# Substitutions in a minibinder against a DUF1828 domain-containing protein

The site on this DUF1828 domain-containing protein posed a problem of mixed chemistry: its largely helical surface set leucine, valine and isoleucine among glutamines and glutamates. A binder had to cover nonpolar side chains while leaving their polar neighbors hydrogen-bonding partners. All structures and outcomes here were computed, and none came from measurement.

Target sequence: MKTVTNRRNSLGRLQHEYQKVDPQMFAFDVDTAICTLRSHQTIYLSLSGRRASLTDAGYTLSSFEYSMFDETQKQLLTEVLNQTGVEMDPDYEFHKDTQLDEIDQELENMAIVIRMVKQIQYHNDH

Starting binder sequence: PPFEFSIGADTTPEEILEQAEEIGRQVEENPGDYSPEEIRQAILIVLVLLVILVIQIRRRRRRRR

Predicted complex (target, then binder):
């Protein structure tokens, strides 16, 4: 039995699993485990015209949590952002503009930032 | 702060590794000079430096392609 598929229902083959949640939005379930702690987080891809962008929707870091980072921890976050090219806006949302052929790489960059933030949060809580 | 590091646009992977090794050496040679919190922060710094090292190695591979 064959199913009819919409020719624009998917991004094609990617290494990361995803679901289409809106005509122009996709949700990726990304492994963000640190140490012995299991962790997964949703990263959203939105398409607008020729533009594609990834975002954590601000679910990684709150302003309160960032205010508890010491100077060294803020410096470490800044350097990882610089090295990955991931951006943090004033509301602590992590995001990155991407091209369709770079989605897997940029998801890994987002995962690196998220894991580092979770590592700092874990350090501060223990 | 007892543990310092420096990353800039021109920092090489070798320099990043040297910084991580120096921090590790400082703790190993004088463990009583540091509080438990300072030791945990050194571990955090070394972990992040190693992440940056991996990022830079991957960047070098893409450029050679």
């Amino acid at each position: 039995m064959k199913t009819v598929t919409n020719r624009r229902n998917s991004l094609g083959r990617l290494q990361h699993e995803y679901q289409k949640v809106d005509p122009q939005m996709f949700a990726f379930d990304v492994d963000t485990a640190i140490c012995t702690l299991r962790s997964h987080q949703t990263i959203y891809l939105s398409l607008s015209g020729r533009r594609a962008s990834l975002t954590d929707a601000g679910y990684t870091l709150s302003s309160f949590e960032y205010s508890m980072f010491d100077e060294t921890q803020k410096q470490l976050l800044t350097e990882v952002l610089n090295q990955t090219g991931v951006e943090m806006d004033p509301d602590y949302e992590f995001h990155k503009d991407t091209q369709l052929d770079e989605i897997d790489q940029e998801l890994e960059n987002m995962a690196i930032v998220i894991r580092m933030v979770k590592q700092i949060q874990y350090h501060n809580d223990h | 702060p007892p543990f310092e590091f420096s990353i800039g646009a021109d920092t090489t992977p070798e320099e990043i590794l040297e910084q991580a090794e120096e921090i590790g050496r400082q703790v190993e040679e004088n463990p009583g000079d540091y509080s438990p919190e300072e030791i945990r922060q050194a571990i955090l710094i070394v972990l992040v430096l190693l992440v940056i090292l991996v990022i830079q190695i991957r960047r070098r591979r893409r450029r050679r392609r």

The 65-residue binder met the target through its second helix and an N-terminal loop. It served as the initial working design, and each mutant was made from and compared with the working design of the moment.

## Ile7 to Leu, Val51 to Ala, Ile52 to Pro

Loop residue Ile7 lay against target Glu79. In the second helix, Val51 grazed target Ile112, and Ile52 covered target Glu79, Val80 and Gln83. Note on this mutant: predicted binding fell sharply. No reliable pose emerged, plausibly because proline disrupted the helix, although its effect was not isolated.

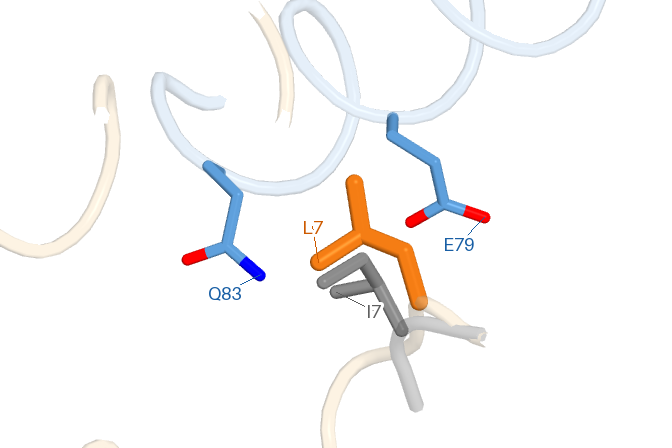
Ile7 to Leu, overlaid on the earlier pose near target Glu79 and Gln83, with the old side chain gray, the new one orange and target residues blue. Throughout, dashed lines are the polar contacts of just the one model drawn; some don't hold up in repeat predictions, and the text doesn't count them.

## Ile52 to Lys, Arg58 to Lys, Arg59 to His

Three changes were made to the second helix. Ile52 had covered target Glu79, Val80 and Gln83, Arg58 had lacked a steady partner, and Arg59 had hydrogen-bonded to that glutamine's backbone and side chain. The predicted outcome was a steep decline. The binder could not be placed with confidence, perhaps reflecting lost nonpolar packing, histidine's shorter reach, or both.

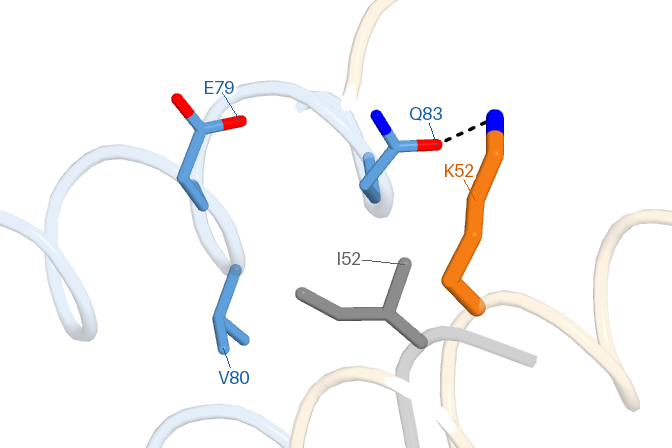
Ile52 to Lys, with target Glu79, Val80 and Gln83.

## Ile7 to Arg

Arginine replaced the loop isoleucine that rested on target Glu79. One would expect this mutant to bind more weakly than the working design. Arg7 lay against target Gln75 and formed no salt bridge with the glutamate, suggesting that nonpolar packing suited this spot better than an opposite charge.

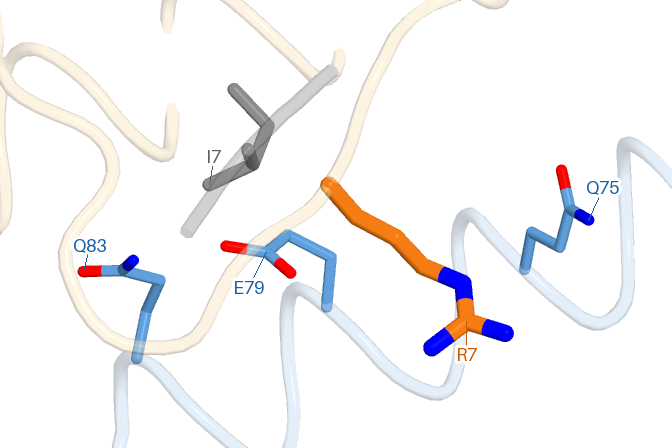
Ile7 to Arg, with target Gln75, Glu79 and Gln83.

## Ile45 to Phe, Ile55 to Thr, Gln56 to Met

Along the second helix, Ile45 contacted target Thr72, Ile55 met target Gln83 and Ile112, and Gln56 brushed the same glutamine. The substitutions were evaluated together, and the computed call was strongly unfavorable. No dependable pose remained. Crowding by phenylalanine or poorer nonpolar coverage by threonine could have contributed.

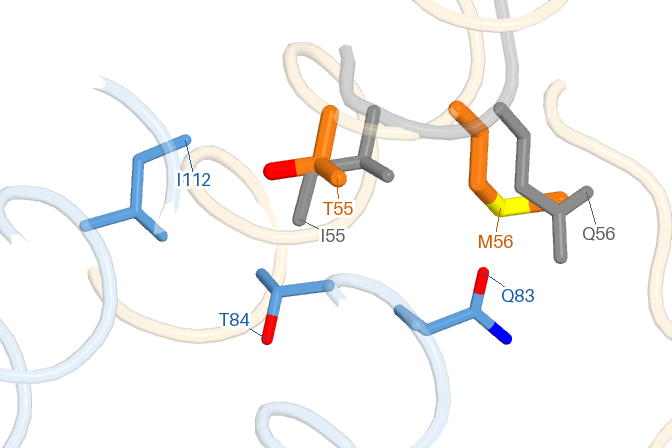
Ile55 to Thr and Gln56 to Met, with target Gln83, Thr84 and Ile112.

## Glu4 to Ser, Gln19 to Leu, Arg58 to Tyr

Glu4 in the loop, Gln19 in the first helix and Arg58 in the second all lacked lasting target contacts. Introducing these substitutions greatly lowered predicted affinity. Yet Tyr58 leaned on and hydrogen-bonded to target Gln105, and binder Val48 gained contact with target Met116. The contacts did not explain the loss.

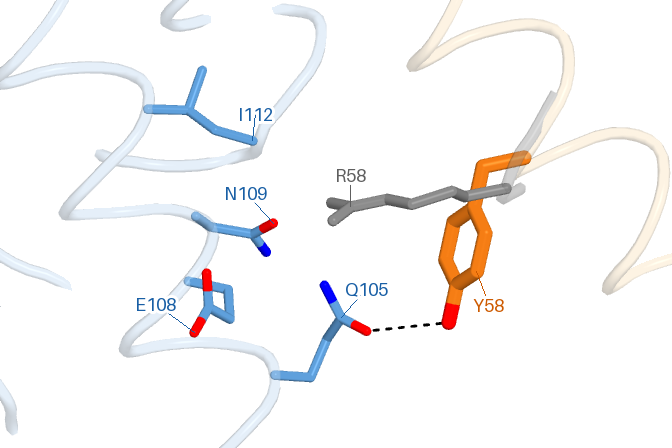
Arg58 to Tyr, with target Gln105, Glu108, Asn109 and Ile112.

## Phe5 to Met, Gln41 to Ala, Leu44 to Thr

Loop residue Phe5 covered target Gln75 and Leu76. In the second helix, Gln41 hydrogen-bonded to target Asp70, and Leu44 sat among target Leu76, Gln119, Ile120 and His123. With all three replaced, the predicted verdict was severe impairment. The pose became uncertain. Small, polar threonine seemed a poor match for leucine's niche, though the other substitutions may also have mattered.

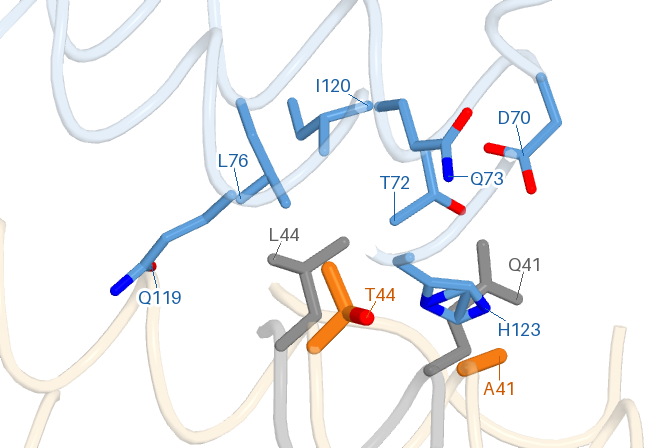
Leu44 to Thr and Gln41 to Ala, with target residues including Asp70, Leu76, Ile120 and His123.

## Val51 to Ala, Gln56 to Lys, Arg62 to Tyr

From the second helix, Val51 and Gln56 skimmed target Ile112 and Gln83, respectively, while Arg62 hydrogen-bonded to target Gln105. Note on this combination: modelled binding went down. Binder Ala51 and Val48 both met target Met116, and Lys56 hydrogen-bonded to target Gln83, but Tyr62 only grazed target Gln105. The gains apparently failed to offset a cost that could not be assigned to one substitution.

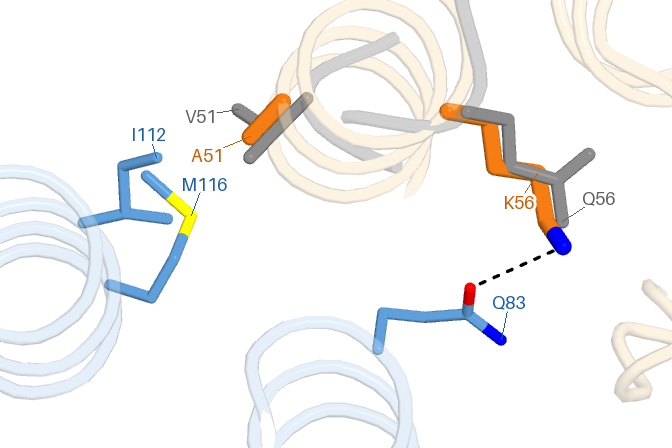
Gln56 to Lys and Val51 to Ala, with target Gln83, Ile112 and Met116.

## Arg62 to Lys

A single change put lysine in place of the arginine bonded to target Gln105. The predicted outcome was essentially no change, and the substitution was not kept. Lys62 scarcely reached the glutamine, suggesting that the hydrogen bond was dispensable, at least while the positive charge remained.

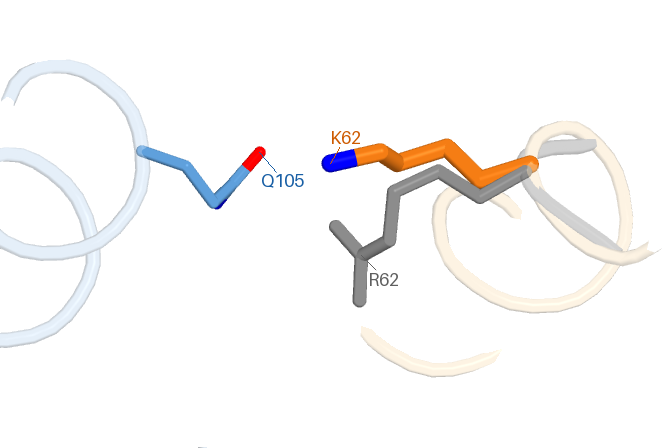
Arg62 to Lys, with target Gln105.

## Ile52 to Asp

Aspartate replaced the second-helix isoleucine covering target Glu79, Val80 and Gln83. This mutant was expected to bind less tightly than the working design. The binder adopted a different pose, in which Asp52 formed a salt bridge with target Arg115. A carboxylate was probably unwelcome beside the original patch's valine and glutamate.

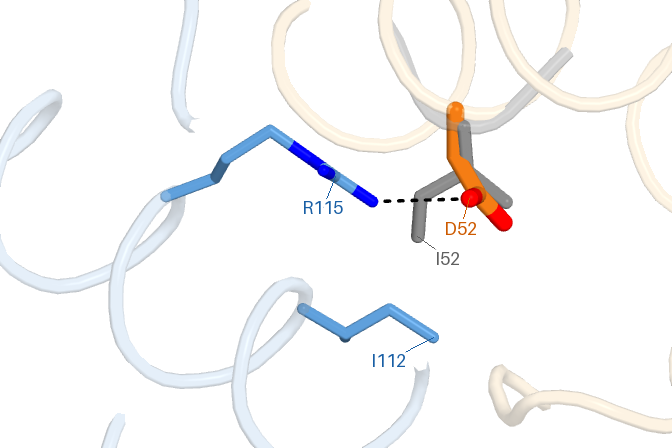
Ile52 to Asp, with the old binder overlaid on the new pose near target Ile112 and Arg115.

## Ile7 to Leu, Gln41 to Asp, Leu44 to Ile

Ile7 touched target Glu79, Gln41 bonded to target Asp70, and Leu44 nestled among target Leu76, Gln119, Ile120 and His123. On evaluation, the computed call for this mutant was heavily unfavorable. No trustworthy placement was found. Repulsion between aspartates and a poor fit of β-branched isoleucine were both possible causes.

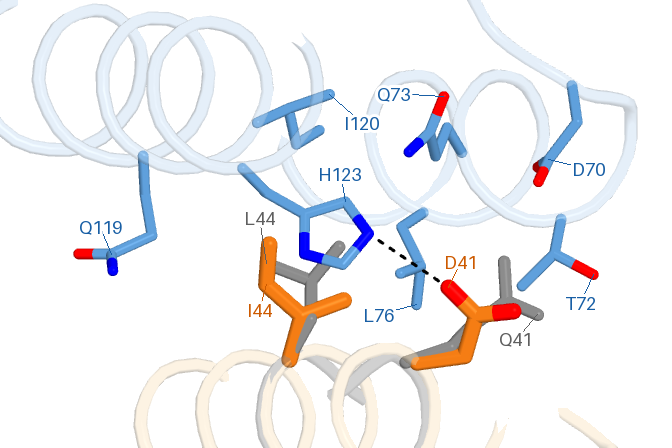
Leu44 to Ile and Gln41 to Asp, with target residues including Asp70, Leu76, Ile120 and His123.

## Pro1 to Asn, Arg40 to Lys, Gln41 to Ser

N-terminal Pro1 brushed target Thr72. In the second helix, Arg40 grazed target His123 and His126, and Gln41 bonded to target Asp70. Introducing the substitutions raised predicted affinity, and this mutant became the working design.

Asn1 hydrogen-bonded to target Thr72, while Lys40 lay along target His123 and bonded to the backbone of target His126. Ser41 lost the aspartate bond and only skimmed target His123, and binder Val48 picked up target Met116. The new contacts may together have outweighed the lost bond.

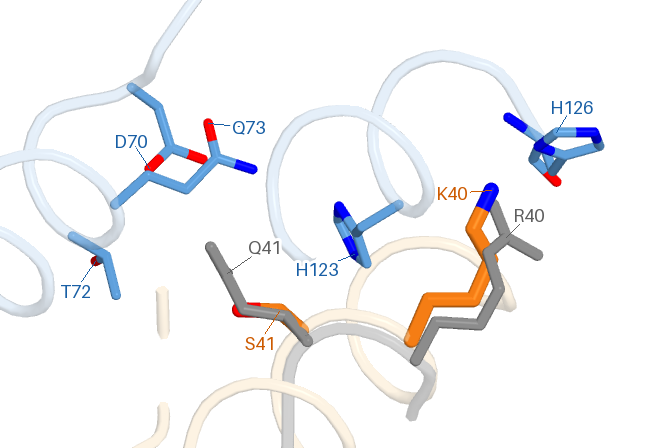
Arg40 to Lys and Gln41 to Ser, with target Asp70, Thr72, Gln73, His123 and His126.

## Ile45 to Phe, Ile55 to Thr, Gln56 to Lys

Ile45 still rested on target Thr72, Ile55 met target Gln83 and Ile112, and Gln56 lightly touched that glutamine. Once these were replaced, the modelled verdict was major impairment. No convincing pose emerged. The earlier mutant with methionine at position 56 had fared similarly, casting suspicion on the shared Phe45 and Thr55 without separating them.

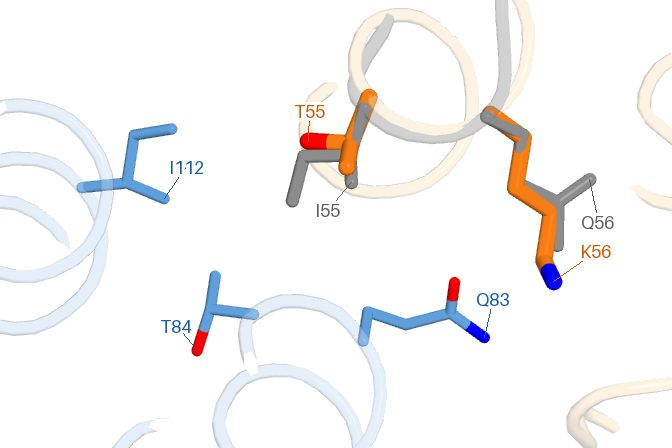
Ile55 to Thr and Gln56 to Lys, overlaid on the earlier pose near target Gln83, Thr84 and Ile112.

## Glu37 to Gln

Glu37, in the second helix, had no regular target partner. Note on this substitution: predicted binding stayed about level, and the working design was retained. Gln37 likewise made no lasting contact, so the charge here seemed to matter little.

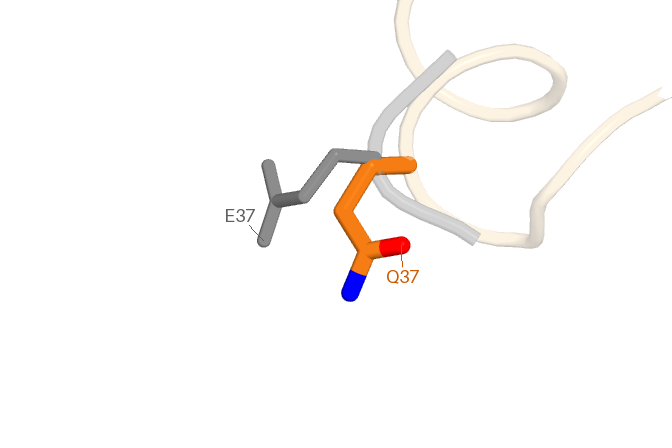
Glu37 to Gln, with no target residue close enough to be drawn.

## Phe5 to Trp

A change was made in the loop, where Phe5 now contacted target Thr72, Gln75 and Leu76. The predicted outcome was an improvement, and tryptophan was carried forward. Trp5 covered target Gln75, Leu76 and Glu79. Elsewhere, binder Val48 lost target Met116, and binder Arg62 lost its bond to target Gln105. The larger ring probably covered the leucine and neighboring side-chain carbons well enough to compensate.

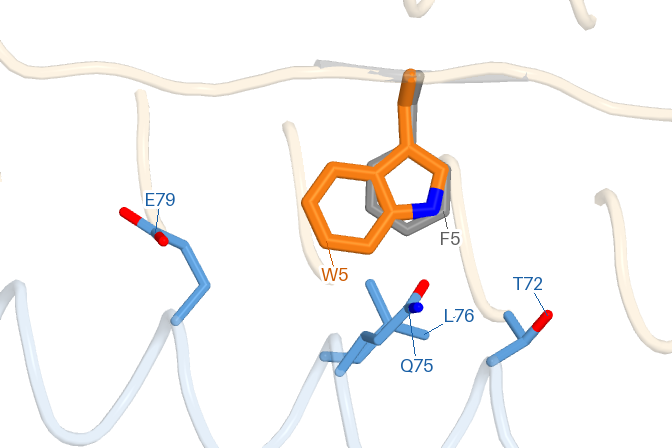
Phe5 to Trp, with target Thr72, Gln75, Leu76 and Glu79.

## Leu44 to Val, Val48 to Leu, Ile55 to Thr

On the second helix, Leu44 met target Leu76, Ile120 and His123, Val48 shared that leucine, and Ile55 met target Gln83 and Ile112. One would expect far weaker binding from this mutant. Its pose was unresolved. Shrinking two side chains while enlarging the one between them may have spoiled the fit of the helical face.

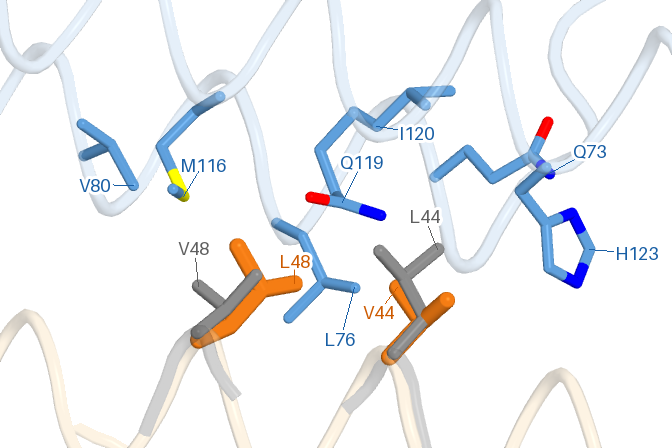
Leu44 to Val and Val48 to Leu, overlaid on the earlier pose near target residues including Leu76, Val80, Met116 and Ile120.

## Ser41 to Thr, Val54 to Ala, Arg61 to Leu

Ser41 grazed target Thr72 and His123, while Val54 and Arg61, farther along the second helix, had no steady partners. The set was evaluated, the computed call was favorable, and all three substitutions were kept.

Thr41 retained the same glancing contacts, and Ala54 and Leu61 gained none. However, binder Arg58 now hydrogen-bonded to target Asn109, and binder Arg62 lay against and bonded to target Gln105. The benefit may have been indirect, perhaps through a steadier helix, since alanine favors helices more than valine does.

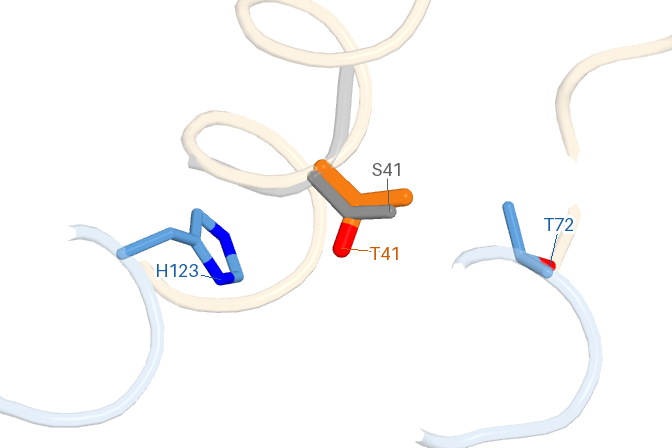
Ser41 to Thr, with target Thr72 and His123.

## The resulting design and the target's preferences

The best design carried Pro1 to Asn, Phe5 to Trp, Arg40 to Lys, Gln41 to Thr (by way of serine), Val54 to Ala and Arg61 to Leu. It was predicted to bind far better than the starting binder, with a confidently modelled interface.

Final binder sequence: NPFEWSIGADTTPEEILEQAEEIGRQVEENPGDYSPEEIKTAILIVLVLLVILAIQIRRRLRRRR

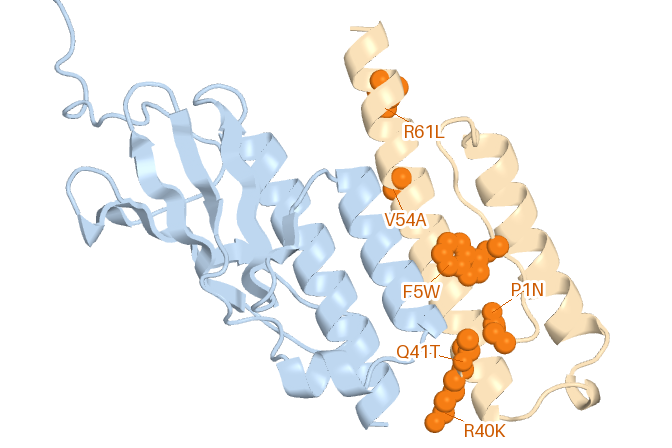
The whole final complex, with the target pale blue, the binder pale orange and side chains that differ from the start as orange spheres.

The predictions favored a nonpolar helical face: binder Leu44 and Val48 around target Leu76, Ile45 on target Thr72, Ile52 on target Glu79 and Gln83, and Ile55 on target Gln83 and Ile112. Of these, only position 52 was varied alone. In the binder's loop, single substitutions supported a large aromatic at position 5 and isoleucine over arginine at position 7.

Polar binder side chains flanked this face. Lys40 reached target His123 and His126, Gln56 and Arg59 bonded to target Gln83, and Arg58 bonded to target Asn109. Arg62 engaged target Gln105 and formed a salt bridge with target Glu102, although lysine had earlier been tolerated there.

The predictions disfavored charge or proline at binder position 52, as well as combinations that reshaped positions 44, 45, 48 or 55. They favored preserving that nonpolar face while enlarging the loop's aromatic ring and adjusting residues at the edges of the interface.